Researcher: What surface does this antibody Fv cover on its target, an Immunity protein 35 domain-containing protein from Actinomycetes?

Target: MTQDELELDMRRLNLPTFAYSLGSDRDEAYCLTHEADGWHVYYSERGNRNSEEVFSTEAAACARLRERVLSDGAVRQWMSGHGNP

Starting Fv: VH: QVQLQQWGAGLLKPSETLSLTCGVYGEFVFIRSWSWVRQPPGKRLEWIGEITRSGDKYYHPSLKSRVTISLDMSKNQFSLNLTSVTAADTAVYFCARLNSELNRPLDPWGQGTLVTVSS VL: DIQMTQSPSFVSASVGDRVTITCRASQGISNNLAWYQQKPGKAPKLVIYAASNLHSGVPSRFSGSGSGTEFTLTISSLQPEDFATYYCQHSSGDISFGQGTKLEIK

Predicted starting complex, target first:
Amino acid sequence: MTQDELELDMRRLNLPTFAYSLGSDRDEAYCLTHEADGWHVYYSERGNRNSEEVFSTEAAACARLRERVLSDGAVRQWMSGHGNP
Amino acid sequence: QVQLQQWGAGLLKPSETLSLTCGVYGEFVFIRSWSWVRQPPGKRLEWIGEITRSGDKYYHPSLKSRVTISLDMSKNQFSLNLTSVTAADTAVYFCARLNSELNRPLDPWGQGTLVTVSS
Amino acid sequence: DIQMTQSPSFVSASVGDRVTITCRASQGISNNLAWYQQKPGKAPKLVIYAASNLHSGVPSRFSGSGSGTEFTLTISSLQPEDFATYYCQHSSGDISFGQGTKLEIK
């Protein structure tokens, strides 16, 4: 799974965009970035990278990002129907 | 369009607890971060603290021992408690959304509540 | 602790003037800076976010620039409704505000 394929998959699942950022850092989101030492997956908050994991492959990083977004408490609550007025 | 409305008692005696509530309309409180800011008469804006989407709380060091910010998901509200008030706590108090998508500006703001602590 | 210092503290200007307000951070904050306009008795209103981005509904005569430690807010042609107090705010970690710049009509 590539980053582009992951983005399409997350949109098909109707996952809330507040929760993730692919390709760049964004406050209060799970982020996927490609850097010199590999593929980074982390939660961004107040300028910090929380629970950062580094992968040697894009596929492993994308799978991990998807897993973390789906497990997020706010995402789960939003998906249960509480994310709409 | 997100709107914030705030309420609470505006006149306190020294040593009482300031308690303000901010109602959030048009957005769920649990998907954003929220902040309180105050402004003493004729003076600058002073950040009080925030509660983040992850549930962490951050307070200005000078207020940390007296301040609590809380979330109420069932009422879609967040609140401010400031204990042991003195005349120095007299200010207009604002609630605001901390907009992570725009790199953490405060937008929108509540209408403000003047809190006066008698001398 | 990041301290924000605005200058000048007061500006007296006429309608049509170009006004520039500066904000200096005590250490680098990248582009993590916002500008607010506040009129008496009202909540502040967001003008500029991320140092240079114009907030929705704000007139194009407002602009922001800078990065790192030095930032400016510019009003290219002052209008009567622009008379207010302006604040900068950093957003890197804990939030703090500059002391404000009061813009008065001459």
């Amino acid at each position: 799974m590539t980053q582009d394929e992951l983005e399409l998959d997350m949109r098909r699942l109707n996952l809330p965009t507040f929760a993730y950022s692919l390709g760049s850092d964004r406050d209060e989101a799970y982020c996927l970035t490609h850097e010199a030492d590999g593929w980074h997956v982390y939660y961004s908050e107040r300028g910090n990278r929380n629970s950062e994991e580094v992968f040697s492959t894009e596929a492993a990083a994308c799978a991990r990002l998807r897993e973390r977004v789906l497990s997020d408490g706010a995402v789960r609550q939003w998906m249960s129907g509480h994310g709409n007025p | 369009q997100v709107q914030l409305q705030q309420w609470g008692a505006g006149l306190l005696k020294p040593s009482e607890t300031l308690s303000l509530t901010c109602g959030v309309y048009g957005e769920f409180v649990f998907i954003r971060s929220w902040s309180w800011v105050r402004q003493p008469p004729g003076k600058r804006l002073e950040w009080i603290g925030e509660i983040t989407r992850s549930g962490d709380k951050y307070y200005h060091p000078s207020l940390k021992s007296r301040v609590t910010i809380s979330l109420d998901m069932s009422k879609n509200q967040f609140s401010l408690n400031l204990t042991s008030v003195t005349a120095a706590d007299t200010a207009v108090y604002f609630c605001a959304r901390l907009n992570s998508e725009l790199n953490r500006p405060l937008d929108p703001w509540g209408q403000g509540t003047l809190v006066t602590v008698s001398s | 602790d990041i301290q924000m210092t605005q200058s000048p503290s007061f500006v007296s200007a006429s309608v049509g003037d170009r006004v520039t307000i500066t904000c200096r951070a005590s250490q680098g904050i990248s582009n993590n800076l916002a500008w607010y306009q506040q009129k008496p008795g009202k909540a502040p209103k967001l003008v500029i976010y991320a140092a240079s981005n114009l907030h929705s509904g704000v007139p194009s005569r407002f602009s922001g620039s800078g990065s790192g430690t030095e930032f400016t807010l510019t009003i290219s042609s002052l209008q009567p409704e622009d008379f207010a107090t302006y604040y900068c705010q950093h957003s890197s970690g804990d939030i703090s505000f500059g002391q404000g710049t009061k813009l008065e009509i001459k």

Modeller: It covers helices bearing aromatic side chains, and neighbouring strands and loops rich in acidic residues and arginines. All structures and binding effects here are computed, not measured. Numbering is sequential along each chain.

Researcher: In the first trial, does heavy-chain N103K improve, impair or maintain binding?

Modeller: It is predicted to improve it, and becomes the current lead. Neither asparagine nor lysine at this CDR-H3 position keeps a contact with the target, so contacts leave the gain unexplained.

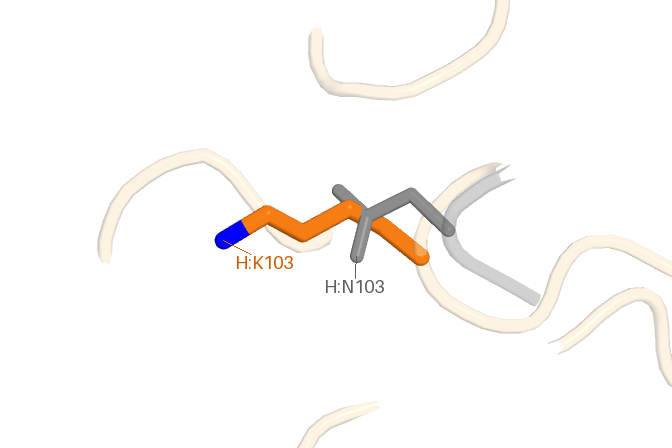
Heavy-chain N103K, old side chain gray and new orange, with no target residue (otherwise blue) near enough to draw. Each close-up shows one of several predicted models, with close polar atoms joined by dashes; a bond that most other predictions lack is treated as absent in the text.

Researcher: Does binding rise after heavy-chain S100P with light-chain S92L?

Modeller: Yes, predicted binding rises, and both are kept. In CDR-H3, proline gives up serine's hydrogen bonds to target D27 and E28 but still rests against D27. In CDR-L3, leucine meets target G47, where serine only grazed R46. Heavy-chain R53 and E101 also gain packing against target E28 and R26, respectively. Closer fit may outweigh the lost bonds, though neither mutation is tested alone.

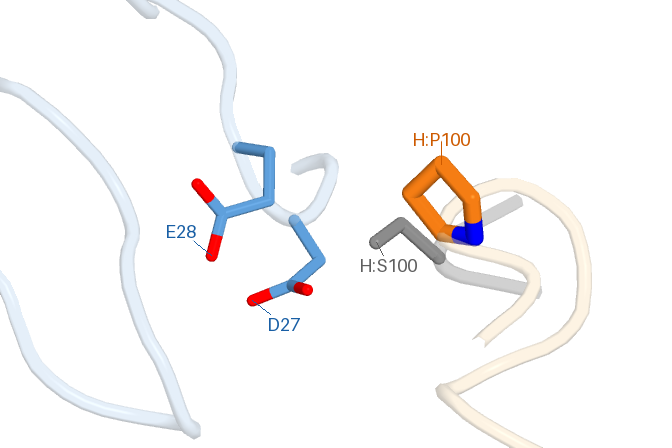
Heavy-chain S100P beside target D27 and E28.

Researcher: Up, down or flat for heavy-chain F28I/S33K with light-chain G93Q/D94W?

Modeller: Sharply down, with no reliable binding arrangement predicted. In the current lead, heavy-chain F28 in CDR-H1 lies against target W78 and H82 through P85, while heavy-chain S33 skims target E28. Light-chain G93 and D94 hold target R46 through a backbone hydrogen bond and a salt bridge. Tryptophan cannot replace that bridge, which is one possible cost.

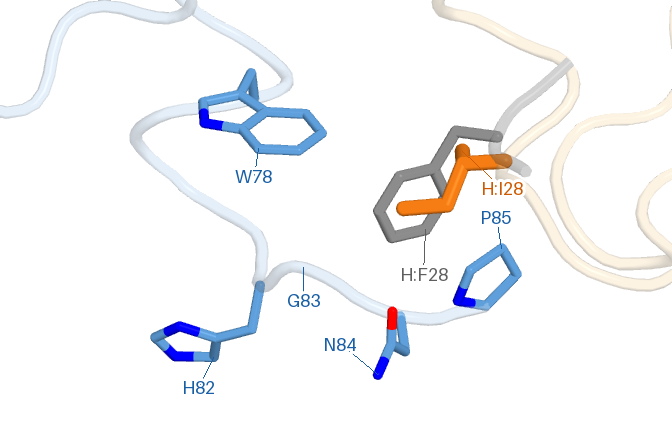
Heavy-chain F28I, overlaid on the earlier pose, with target W78 and H82 through P85.

Researcher: What do you predict for target engagement with heavy-chain E27Y/F28Y/E101Q/R104T?

Modeller: Probably far weaker engagement. Beforehand, heavy-chain E27 and F28 lie by the target's C-terminal end, heavy-chain E101 forms a salt bridge with target R26, and heavy-chain R104 leans on target D27 and R46. Threonine may be too short to do likewise, but the variant cannot be placed with confidence.

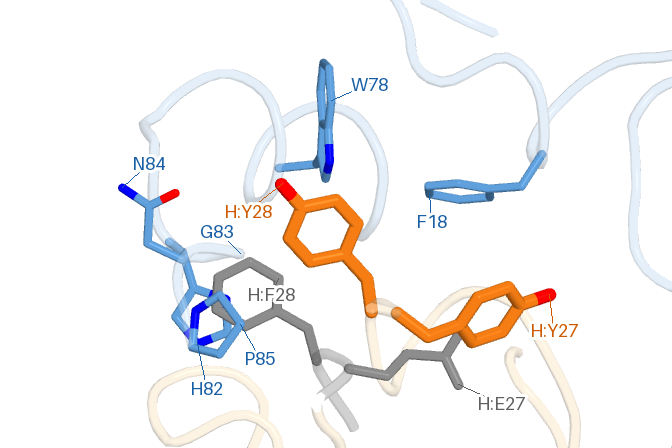
Heavy-chain E27Y/F28Y with target F18, W78 and H82 through P85.

Researcher: Would heavy-chain F30V/T52R/R53Y/P100R bind less well than the current lead?

Modeller: Yes, much less well in the prediction, and the antibody shifts. Valine loses phenylalanine's packing against target A74, Q77 and W78. In CDR-H2, tyrosine still touches target F18 and E28 but lacks arginine's bonds to Y43 and D72. Heavy-chain R52 trades a hydrogen bond with target E45 for a salt bridge with E28, and heavy-chain R100 bonds to the target backbone. However, these new arginines approach target R46 and R26, respectively, so repulsion may add to the losses.

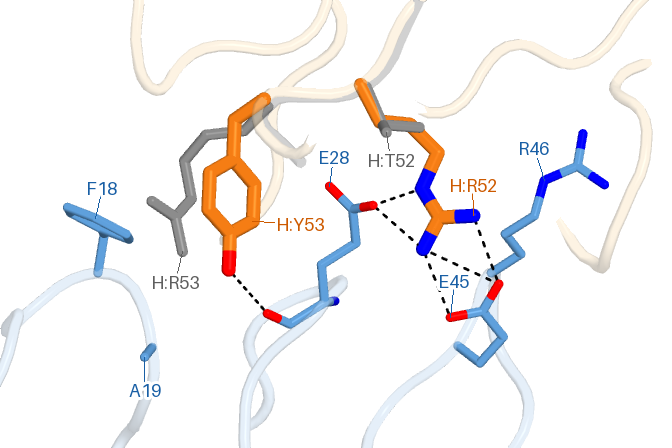
Heavy-chain T52R/R53Y, the old binder overlaid on the new pose, with target F18, E28, E45 and R46.

Researcher: What is your estimate for heavy-chain F28E/R53E/P100R?

Modeller: It likely impairs binding severely, and no dependable complex is predicted. It removes the ring against target W78, the proline against target D27 and the arginine paired with target D72. Glutamate facing that aspartate would plausibly be repelled.

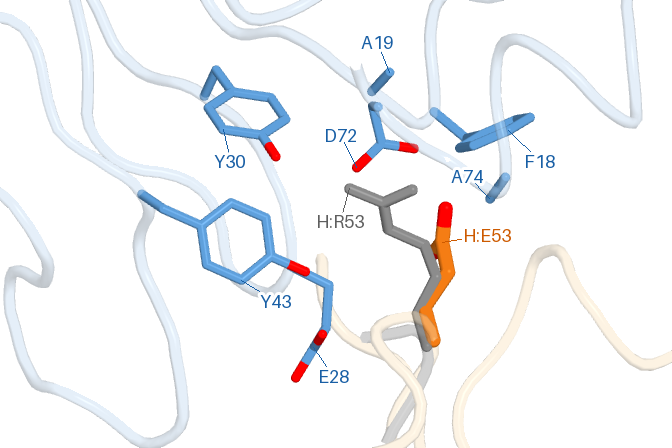
Heavy-chain R53E, overlaid on the earlier pose, with target F18, E28, Y43 and D72.

Researcher: Does binding rise with heavy-chain Y58D/P100D?

Modeller: No, predicted binding falls steeply, leaving the placement uncertain. Tyrosine packed against target R46 and proline against target D27. Aspartates offer less nonpolar surface, and one could put negative charge beside target D27.

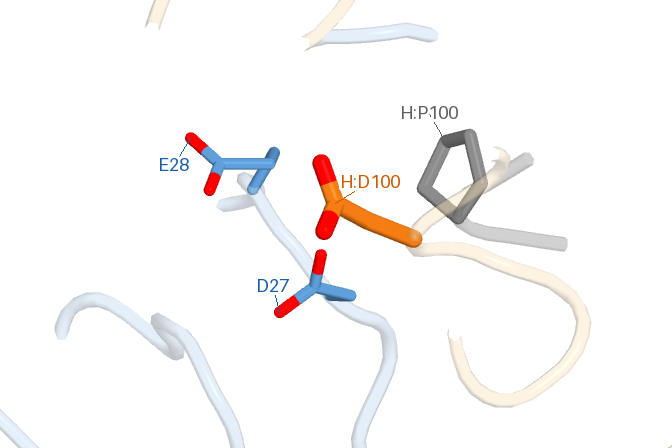
Heavy-chain P100D, overlaid on the earlier pose, with target D27 and E28.

Researcher: Is binding up, down or flat with heavy-chain G26I/F28I/R104L?

Modeller: Far down, by prediction, with no trustworthy new contacts to read. The glycine only brushed target P85, whereas the phenylalanine covered target W78 and the arginine reached target D27 and R46. Leucine may suit that charged patch poorly, but the effects cannot be separated.

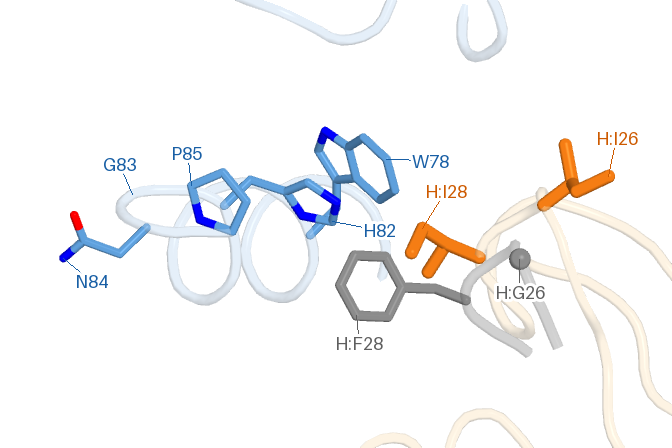
Heavy-chain G26I/F28I with target W78 and H82 through P85.

Researcher: How would heavy-chain E27Y/F30R/S54Y/R104Y affect engagement?

Modeller: Much weaker engagement is expected, and no clear pose emerges. Heavy-chain E27 hardly touched the target, but the other mutations remove the ring against target A74, Q77 and W78, the serine bonded to target E45, and the arginine beside target D27. Placing a charge on that largely nonpolar helical patch may be costly.

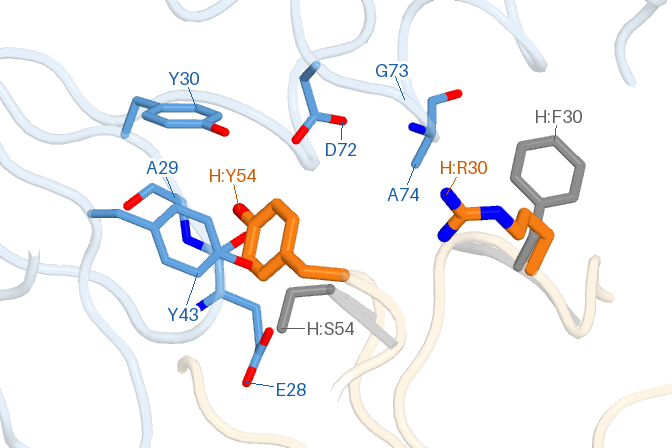
Heavy-chain F30R/S54Y, overlaid on the earlier pose, with target Y30, Y43, D72 and A74.

Researcher: Would heavy-chain F28P/S33A/E101Y with light-chain N32Y bind less well than the current lead?

Modeller: No, it is predicted to bind better, and all four carry forward. Proline keeps only the contact with target W78, suggesting that phenylalanine's reach along the target's tail is dispensable. Alanine, like serine, just skims target E28. Heavy-chain Y101 lies against target R26 without the former salt bridge. In CDR-L1, light-chain Y32 reaches target G47, where asparagine had no lasting contact, and heavy-chain E50 gains packing against target R46. The added packing may explain the gain.

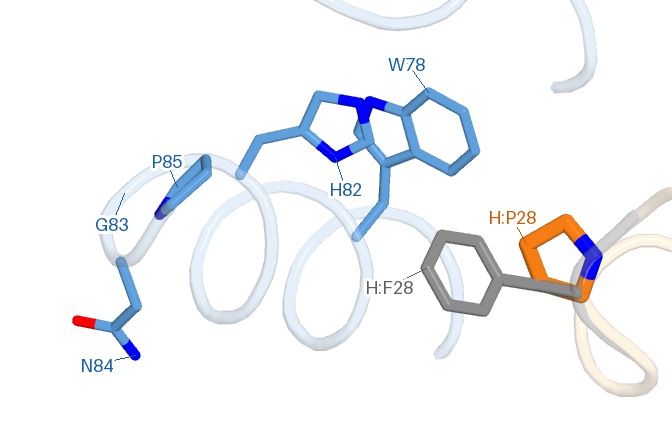
Heavy-chain F28P with target W78 and H82 through P85.

Researcher: Does heavy-chain Y58T improve, impair or maintain binding?

Modeller: It is predicted to impair it greatly, with no convincing pose. This lone mutation isolates the CDR-H2 tyrosine against target R46. An aromatic ring gives arginine a broad face to lie on, which threonine probably cannot supply.

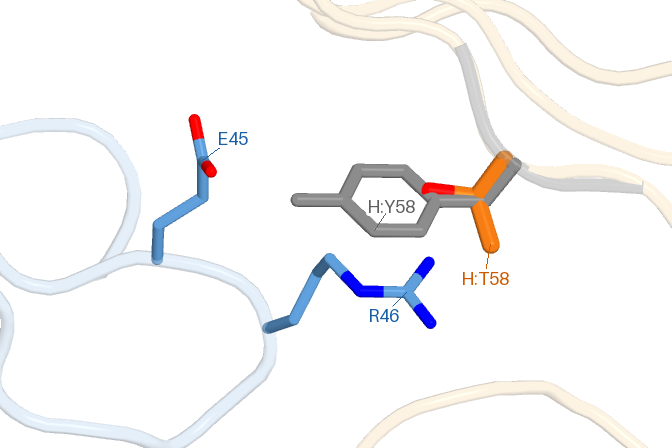
Heavy-chain Y58T, overlaid on the earlier pose, with target E45 and R46.

Researcher: Does binding rise after heavy-chain I31W/R53F/P100N with light-chain S91E?

Modeller: No, computed binding drops sharply, and the arrangement is unresolved. The isoleucine fitted against target F18 and W78, the proline met target D27 and E28, and the serine grazed target R46. Tryptophan may crowd its site, and phenylalanine cannot reproduce arginine's bonds to target Y43 and D72.

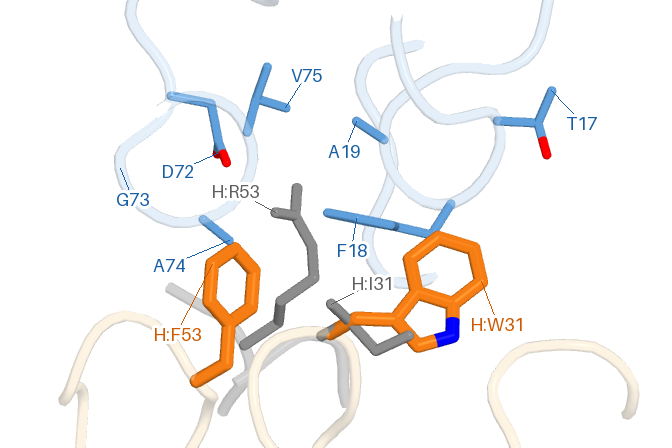
Heavy-chain I31W/R53F, overlaid on the earlier pose, with target F18, D72 and A74.

Researcher: Up, down or flat for heavy-chain R53K with light-chain S91R?

Modeller: Far down in the prediction. Lysine keeps contact with target E28 but loses F18, Y43 and D72. Light-chain position 91 remains marginal to target R46, while heavy-chain E50 loses its packing there. Positive charge alone seems unable to replace arginine's reach and flat, multiply bonding tip, although the light-chain mutation may share the blame.

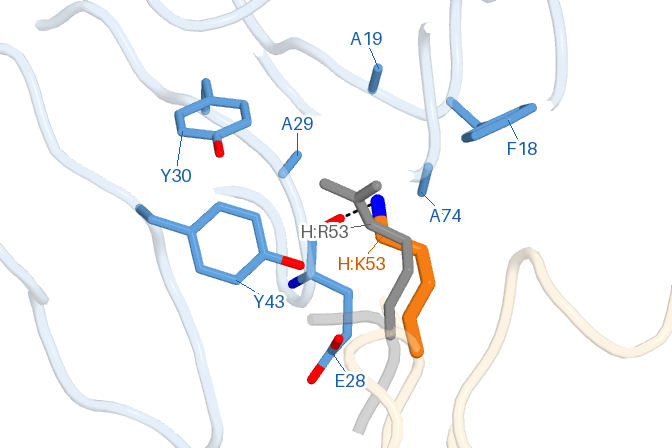
Heavy-chain R53K with target F18, E28, Y30 and Y43.

Researcher: What happens to engagement with heavy-chain S54K/L98I and light-chain H55D?

Modeller: Stronger engagement is predicted, making this the current lead. Lysine exchanges serine's hydrogen bond to target E45 for one to Y30, and lies along target Y43. Heavy-chain T52 also loses its bond to target E45. Heavy-chain I98 drops leucine's faint touch on target E28, and light-chain position 55 makes no persistent contact either way. Lysine's longer reach is a plausible cause, but is not isolated.

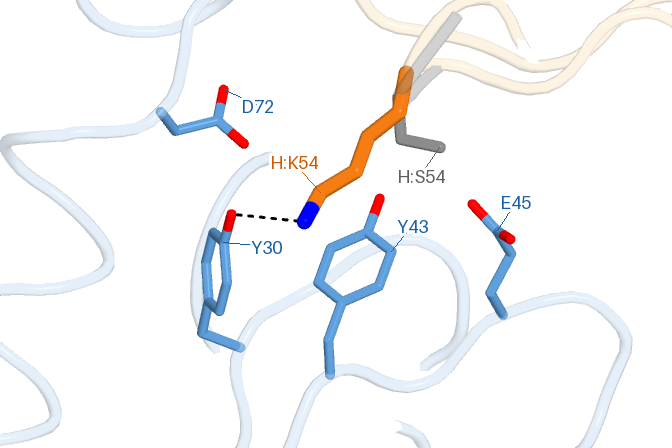
Heavy-chain S54K with target Y30, Y43, E45 and D72.

Researcher: Would heavy-chain L102K bind less well than the current lead?

Modeller: No, about as well, as modelled, and it is not adopted. Neither side chain at this CDR-H3 position steadily touches the target.

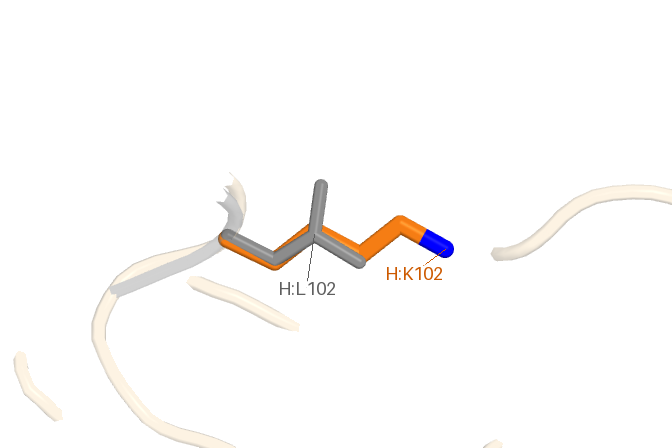
Heavy-chain L102K, with no target residue near enough to draw.

Researcher: What is your estimate for light-chain L92Y?

Modeller: It likely maintains predicted binding, so the current lead stays. Both side chains rest against target G47, and the ring apparently adds little.

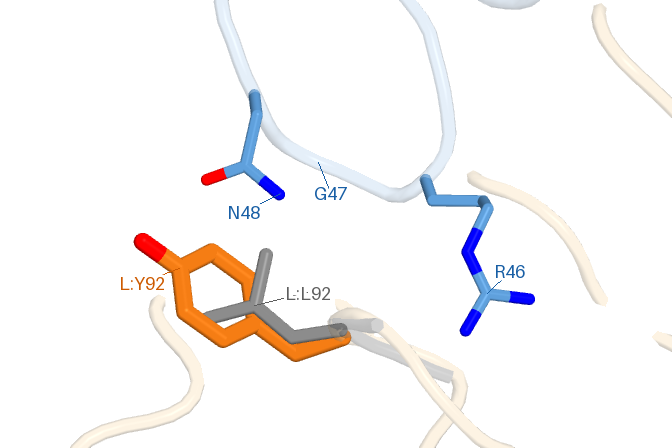
Light-chain L92Y with target R46, G47 and N48.

Researcher: Which design comes out best overall?

Modeller: The one carrying heavy-chain F28P/S33A/S54K/L98I/S100P/E101Y/N103K and light-chain N32Y/H55D/S92L. It is predicted to bind far better than the start, with a confidently modelled interface.

Its sequence is: VH: QVQLQQWGAGLLKPSETLSLTCGVYGEPVFIRAWSWVRQPPGKRLEWIGEITRKGDKYYHPSLKSRVTISLDMSKNQFSLNLTSVTAADTAVYFCARINPYLKRPLDPWGQGTLVTVSS VL: DIQMTQSPSFVSASVGDRVTITCRASQGISNYLAWYQQKPGKAPKLVIYAASNLDSGVPSRFSGSGSGTEFTLTISSLQPEDFATYYCQHSLGDISFGQGTKLEIK

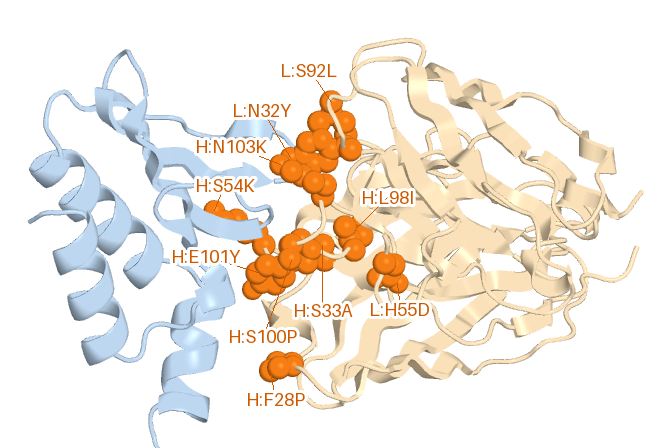
The final complex, target pale blue and binder pale orange, with side chains changed from the start as orange spheres.

Researcher: What does this target want from a binder?

Modeller: The predictions favor arginine at heavy-chain 53, linking target F18, E28, Y43 and D72. Around target R46, they favor the ring of heavy-chain Y58 and salt bridges from heavy-chain E50 and light-chain D94. Nonpolar heavy-chain P28, F30 and I31 cover the helical patch around target W78.

The favored design also sets heavy-chain K54 by target Y30 and Y43, heavy-chain P100 and R104 against target D27, heavy-chain Y101 against target R26, and bulky light-chain residues at 32 and 92 over target G47.

The predictions argue most directly against shrinking heavy-chain Y58. Replacing heavy-chain F30, R53 or R104, removing the charge of light-chain D94, or exchanging heavy-chain P100 for a charged residue also looks best avoided, though that evidence comes only from combined mutations.